Mutating a minibinder against a Paracoccaceae phosphatase

The target was a protein-tyrosine-phosphatase from Paracoccaceae, or possibly one domain of it.

Target sequence: MIVEVICHANICRSPVAAALLEQTSGLHVKSSGLHAVPNQPADRRMIEFLGGELSSLLGHRSSRFSDRKPPTADLVLVMERSQKRHVLELVPHLTGRTMLFGQWLEGEPDIADPFGRSDADYEFTIGLLRVAASTWLERLSGME

Starting minibinder: MTIKEKFDKVEKFYYQKGIKFSKKKKDVLIEVLEYYDEKLGDNDSIVDILTKDKSPFAFLLYLEINA

The two are predicted to dock like this:
């Protein structure tokens, strides 16, 4: 199964979410951003808060979603409802395969961008990403 | 193909896997097919997309969420 995780810039949320999913699964997980500047590293504050966890992030380089060929992903996960709408406007054939990363959390929350915000915002976002990733890993492991 | 022909092919594929759609899930499938046709014209590739490889699992999750 190929999973693509999408956020705004592909430096904070989607690289971490993709790494969380990939580290404990046989899934092929990739990430991109709807407004990414290509070839940027993952956010340094995210890497620092992770404390060496998810070492694959050190090699991460951002990709713009619209620069990809027609998607090969079986499942697309987005951080926010507005991003879901944007993905479907760009690539309508992802209808029926695009869901929220927070889909299985109470209230199905958007996962806010911590970039440029407080340490508490970074910690909160990382915590949401971990729990959301865990809920997805449970559901996706039953499909193998 | 028409919307009905696409619906029948997708429904048959899942039925052959032992999956019968509820009325609400059928309505969601129709909405997906109509949206795809609206945005991309009369294009048969949506049937393959919803029935190929690992995509059937993602679509079943989609139906659970939206039905």
């Amino acid at each position: 199964m190929i999973v693509e995780v999408i956020c705004h810039a592909n430096i904070c949320r989607s690289p971490v979410a993709a790494a969380l999913l990939e580290q404990t699964s046989g899934l092929h997980v990739k990430s991109s951003g709807l407004h990414a500047v290509p070839n940027q590293p993952a956010d340094r504050r995210m890497i620092e808060f992770l404390g060496g966890e998810l070492s694959s992030l050190l090699g991460h380089r951002s990709s713009r979603f619209s620069d990809r060929k027609p998607p090969t992903a079986d499942l697309v996960l987005v951080m926010e409802r507005s991003q879901k709408r944007h993905v479907l406007e760009l690539v309508p054939h992802l209808t029926g395969r695009t869901m929220l990363f927070g889909q299985w959390l109470e209230g199905e929350p958007d996962i806010a961008d911590p970039f440029g915000r407080s340490d508490a915002d970074y910690e909160f976002t990382i915590g949401l990403l971990r729990v959301a990733a865990s809920t997805w890993l449970e559901r996706l492991s039953g499909m193998e | 193909m028409t919307i009905k022909e696409k619906f029948d092919k997708v429904e048959k594929f899942y039925y052959q896997k032992g999956i019968k759609f509820s009325k609400k899930k059928k309505d969601v499938l129709i909405e997906v097919l109509e949206y795809y046709d609206e945005k991309l014209g009369d294009n048969d590739s949506i049937v393959d997309i919803l029935t190929k490889d690992k995509s059937p699992f993602a679509f079943l999750l989609y139906l659970e969420i939206n039905a």

Nothing was measured in a lab, and every structure and outcome here is a computed prediction.

The first variant, Y35E/Y36L/F57L, replaced three aromatic residues in the binder's second and fourth helices. Their original contacts were unknown, since the starting design could not be placed reliably on the target. The variant was predicted to associate more readily and became the running best. Glu35 and Leu36 lay against the target's Thr95, and Leu57 against its Met1 and Met143. Leucine plausibly suits those flexible, nonpolar methionines, though the three mutations share the credit.

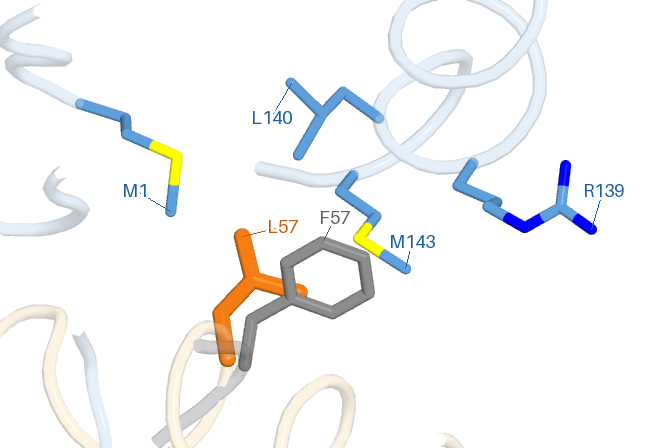
F57L near the target's Met1, Leu140 and Met143, with the old side chain gray, the new one orange and target residues blue. The close-ups each come from a single predicted structure, whose polar contacts are dashed; the text counts only contacts that most of the models share.

K54R/L60I altered the fourth helix, where Lys54 rested on the target's Asp74 and Leu60 had no lasting contact. The predicted effect was stronger binding, and both mutations were kept. Arg54 formed a salt bridge with Asp74, a pairing that may have helped, while Ile60 stayed clear. Leu57 also reached the target's Leu140, although Glu35 loosened from Thr95, and Ser55 and Ala58 lost contact with the target's Arg97.

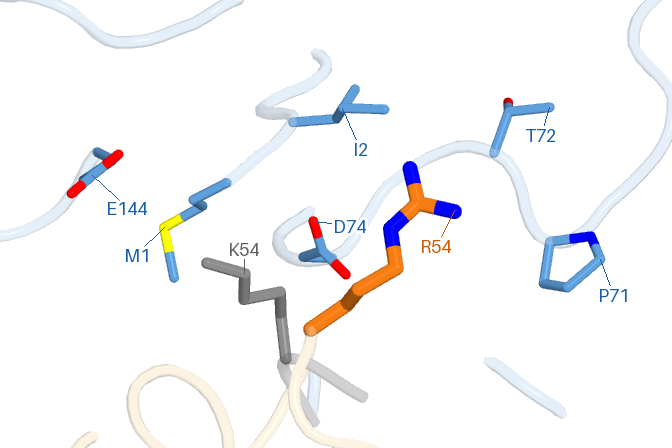
K54R beside the target's Thr72 and Asp74.

Next came L36N/K39A/Y62W. Leu36 had touched the target's Thr95, Lys39 its Pro92, and Tyr62 its Gly96 and Met99. Predicted binding decreased, so the running best stood. Ala39 and Trp62 kept the same partners, but Asn36 only grazed the target's Pro92 and His93, and Leu40 lost His93. Fresh contacts from the binder's Val32, Ile46 and Ile49 apparently did not compensate. Polar asparagine may cover this loop less well than leucine.

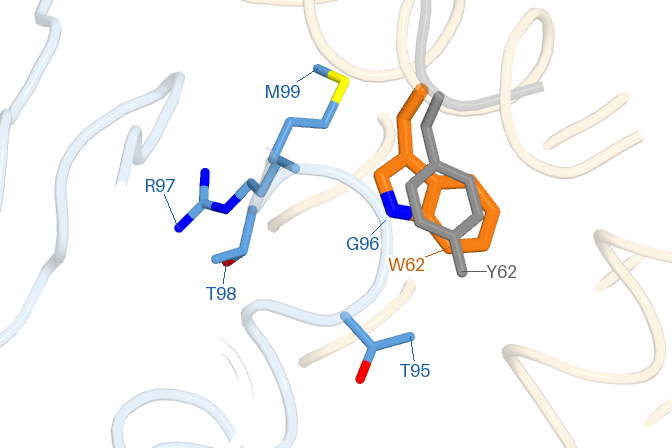
Y62W near the target's Gly96 and Met99.

In L40P/D48E/Y62L, the mutations fell on Leu40, which sat against the target's Pro92 and His93, on Asp48, which made no regular contact, and on Tyr62 again. This variant was modelled to associate far less readily, with no dependable bound arrangement. Proline disrupts helical hydrogen bonding, and leucine lacks the flat ring that tyrosine can lay over a glycine, so either could have been responsible.

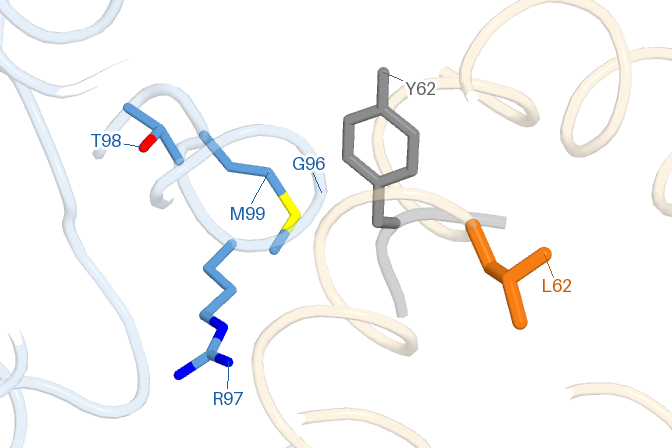
Y62L overlaid on the earlier design's pose, near the target's Gly96 and Met99.

F7A/Y15K/K52N changed two residues in the first helix and one in the loop before the fourth, none in steady touch with the target. Binding was expected to get stronger, and this became the running best. Asn52 made a hydrogen bond to the target's Asp74, and Arg54 added one to the backbone of its Thr72. These may have steadied that edge of the interface. Ala7 and Lys15 made no lasting contact, though an indirect contribution remained possible.

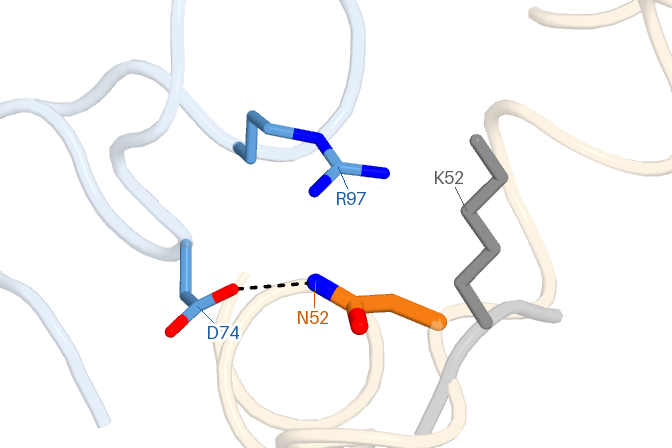
K52N with the target's Asp74 and Arg97.

E34K/D42N/R54K replaced two acidic residues away from the interface, along with the arginine that held the target's Asp74 and Thr72. The prediction was a large decrease in binding. Lys54 only brushed Asp74, and Lys34 and Asn42 found no partner. Losing the salt bridge may have mattered, but so may the binder's more positive charge, and the contacts could not separate the two.

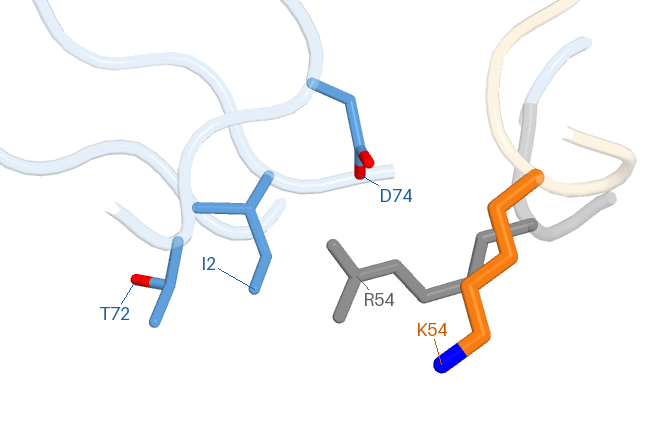
R54K near the target's Ile2, Thr72 and Asp74.

L40T/I65L combined a mutation at Leu40, over the target's Pro92 and His93, with one at Ile65, which nestled against its Met99, Gln103 and Trp104. The variant was predicted to associate much less readily and could not be positioned with confidence. Threonine is shorter and more polar than leucine, while I65L only moves a branch point. Either reach at position 40 or exact shape at 65 may have been important.

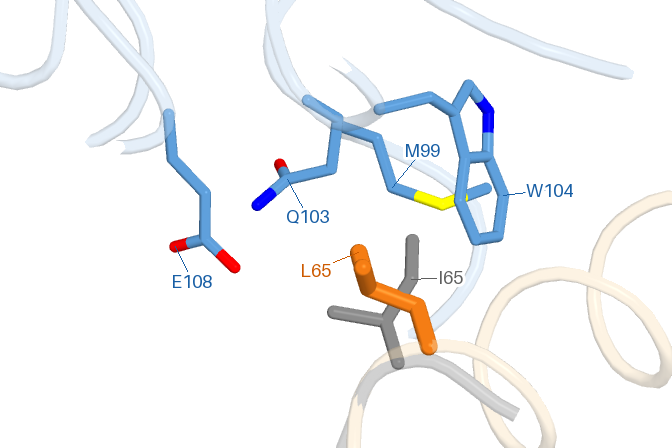
I65L beside the target's Met99, Gln103 and Trp104.

L36Y/A58I/Y62K followed. Leu36 had been against the target's Thr95, Ala58 against its Leu75, and Tyr62 against its Gly96 and Met99. The modelled effect was much weaker binding, and no reliable complex emerged. Isoleucine may have crowded a space that fitted alanine, and lysine put a charge where a ring had covered nonpolar surface. The return to tyrosine at 36 could also have contributed.

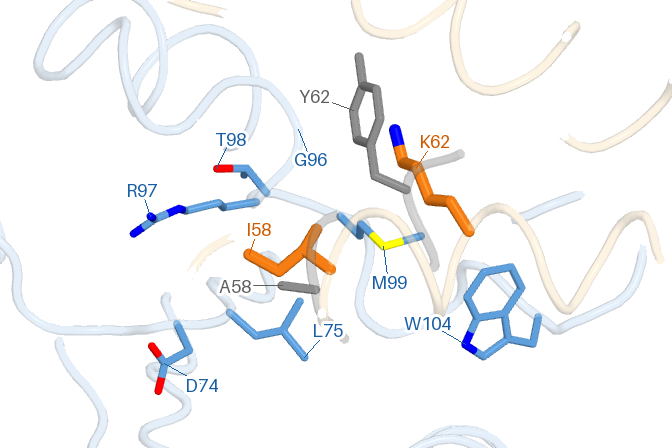
A58I and Y62K near the target's Leu75, Gly96 and Met99.

E35M/L57R/F59I changed Glu35, which skimmed the target's Thr95, Leu57, which lay among its Met1, Leu140 and Met143, and Phe59, which covered its Gly96. Computed binding fell sharply, leaving the binder's position uncertain. Arginine is probably a poor match for that greasy patch, particularly with the target's Arg139 nearby. Branched isoleucine may also lie less snugly on a glycine than phenylalanine does.

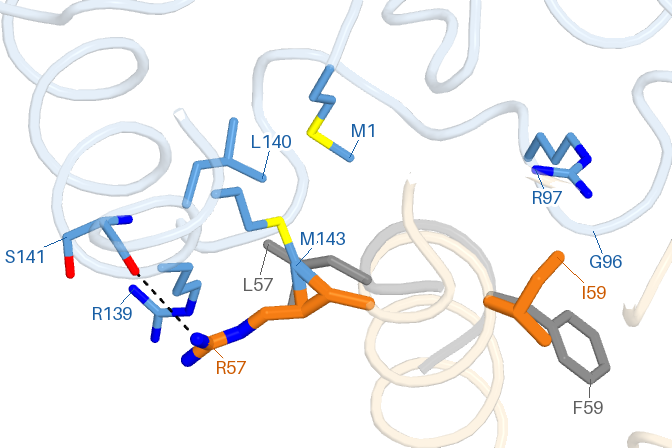
L57R and F59I with the target's Met1, Gly96, Arg139, Leu140 and Met143.

E35Y/R54K/L57F restored three starting residues, replacing the glutamate near the target's Thr95, the arginine on its Asp74 and the leucine on its methionines. The variant was modelled to associate far less readily and, like the starting design, had no trustworthy placement. This suggested that some of these positions underlay the earlier gains, without showing which.

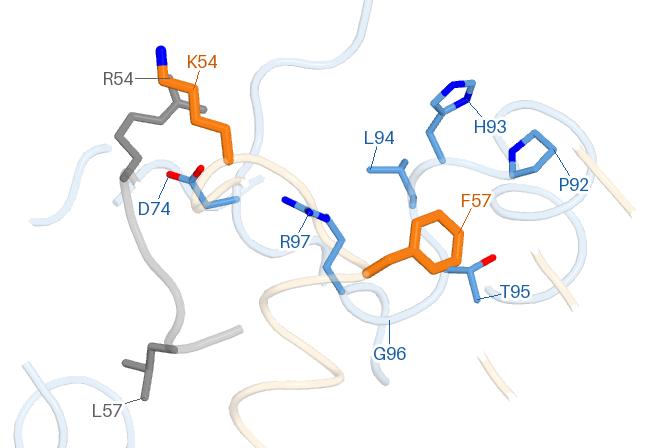
L57F and R54K overlaid on the earlier design's pose, with the target's Asp74 and its Pro92 to Arg97 stretch.

R54L/F59R exchanged the arginine at the target's Asp74 and Thr72 for a nonpolar residue, and the ring on its Gly96 for a charged one. Binding was expected to get much weaker, and the complex was no longer well defined. Leucine cannot pair with a carboxylate, and Arg59 may have brought its charge too close to the target's Arg97.

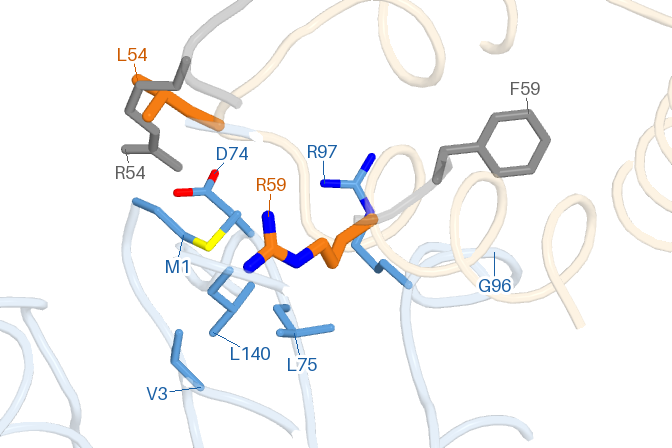
R54L and F59R overlaid on the earlier design's pose, near the target's Asp74, Gly96 and Arg97.

Y62N/I65F changed two residues a helical turn apart that shared the target's Met99, with Tyr62 also touching its Gly96 and Ile65 its Gln103 and Trp104. The predicted decrease in binding was large, with no convincing bound structure. Asparagine probably left nonpolar surface uncovered, while phenylalanine may have been too bulky beside Trp104.

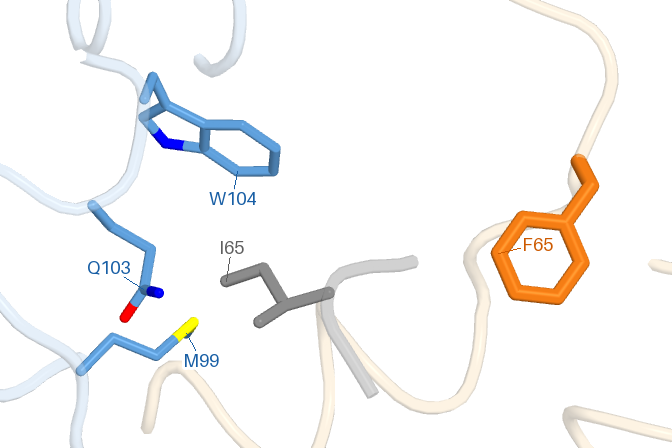
I65F overlaid on the earlier design's pose, beside the target's Met99, Gln103 and Trp104.

V32I/L57F/L61I kept all three positions hydrophobic. Val32 had been at the fringe of the target's Thr95, Leu57 on its Met1, Leu140 and Met143, and Leu61 on its Met99 and Trp104. The variant was predicted to associate much less readily and found no settled position. Hydrophobicity alone did not appear sufficient, which suggests that side chain shape counted too.

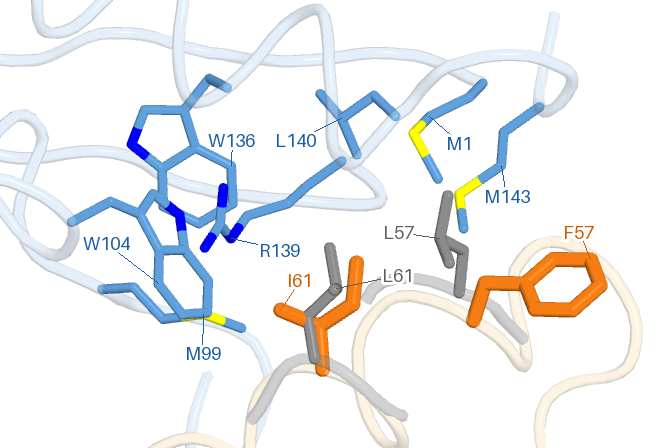
L61I and L57F near the target's Met99, Trp104, Leu140 and Met143.

N52K/R54K/L57F replaced both residues bonded to the target's Asp74, plus the leucine on its methionine patch. The computed effect was weaker binding, so the running best was unchanged. Lys52 lost the hydrogen bond and Lys54 hardly reached Asp74. Phe57 still met the target's Leu140 and Met143 but traded its Met1 for its Arg139. A ring could therefore be accommodated here, though perhaps less well than leucine.

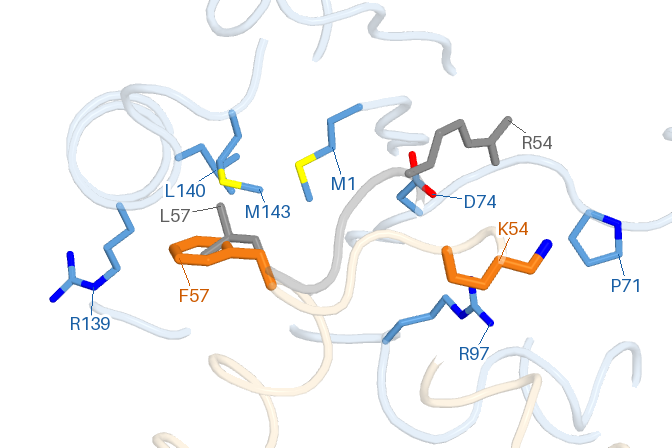
L57F and R54K with the target's Met1, Asp74, Arg139, Leu140 and Met143.

N43K/R54K/P56M changed Asn43 in a loop and Pro56 early in the fourth helix, neither in regular contact, together with the arginine bonded to the target's Asp74 and Thr72. Predicted binding increased, and all three mutations were carried forward. Lys54 only grazed the target's Met1 and Asp74, and Lys43 and Met56 made no stable contact, but Ser55 and Ala58 now pressed against the target's Arg97. Removing the proline may have let the helix settle differently, although the mutated residues' own contacts did not explain the gain. The salt bridge was evidently dispensable in this combination.

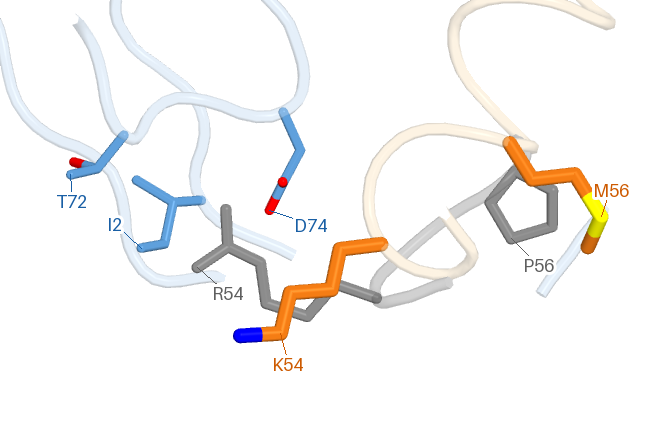
R54K and P56M with the target's Ile2, Thr72 and Asp74.

L40N/S55T/F59L changed Leu40 on the target's Pro92 and His93, Ser55 on its Asp74 and Arg97, and Phe59 on its Gly96. The variant was modelled to associate far less readily, without a reliable placement, and was not kept. Asparagine gave up nonpolar surface, threonine added bulk and leucine removed a flat ring, any of which might have unseated the binder.

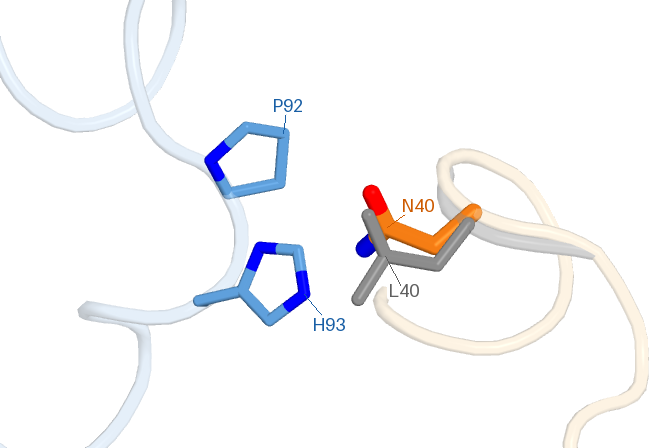
L40N overlaid on the earlier design's pose, beside the target's Pro92 and His93.

The best design overall was the N43K/R54K/P56M variant. Relative to the start it carried F7A/Y15K/Y35E/Y36L/N43K/K52N/P56M/F57L/L60I, with position 54 back at lysine. It was predicted to bind far better than the starting design, through a confidently modelled interface.

Final minibinder: MTIKEKADKVEKFYKQKGIKFSKKKKDVLIEVLEELDEKLGDKDSIVDILTNDKSMLAFILYLEINA

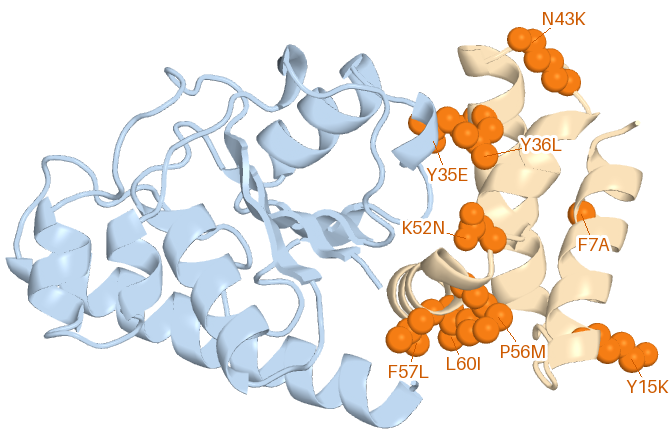
The whole final complex, with the target pale blue, the binder pale orange and side chains that differ from the start as orange spheres.

The predictions favor a largely nonpolar interface led by the binder's fourth helix. That means leucine at 57 for the target's Met1, Leu140 and Met143, aromatic rings at 59 and 62 over its Gly96, and isoleucine at 65 against its Met99, Gln103 and Trp104. Small residues at 55 and 58 appear to suit the approach to the target's Asp74, Leu75 and Arg97. Leucine at 61 also seems worth keeping, although it was not among the final design's main contacts.

The target's loop from Pro92 to Thr95 is covered by the binder's Leu36, Lys39, Leu40 and Ile49, and the predictions favor both leucines. Polar partners for the target's Asp74 accompanied two gains, but the best design did without the salt bridge.

The changes to avoid appear to be charged or polar residues on the nonpolar patches, proline at 40, extra bulk at 55 or 58, and loss of the rings at 59 and 62. Even swaps between leucine and isoleucine at the interface deserve caution. Since every variant combined mutations, these preferences are inferences about the predicted interface, and none was established for a single residue alone.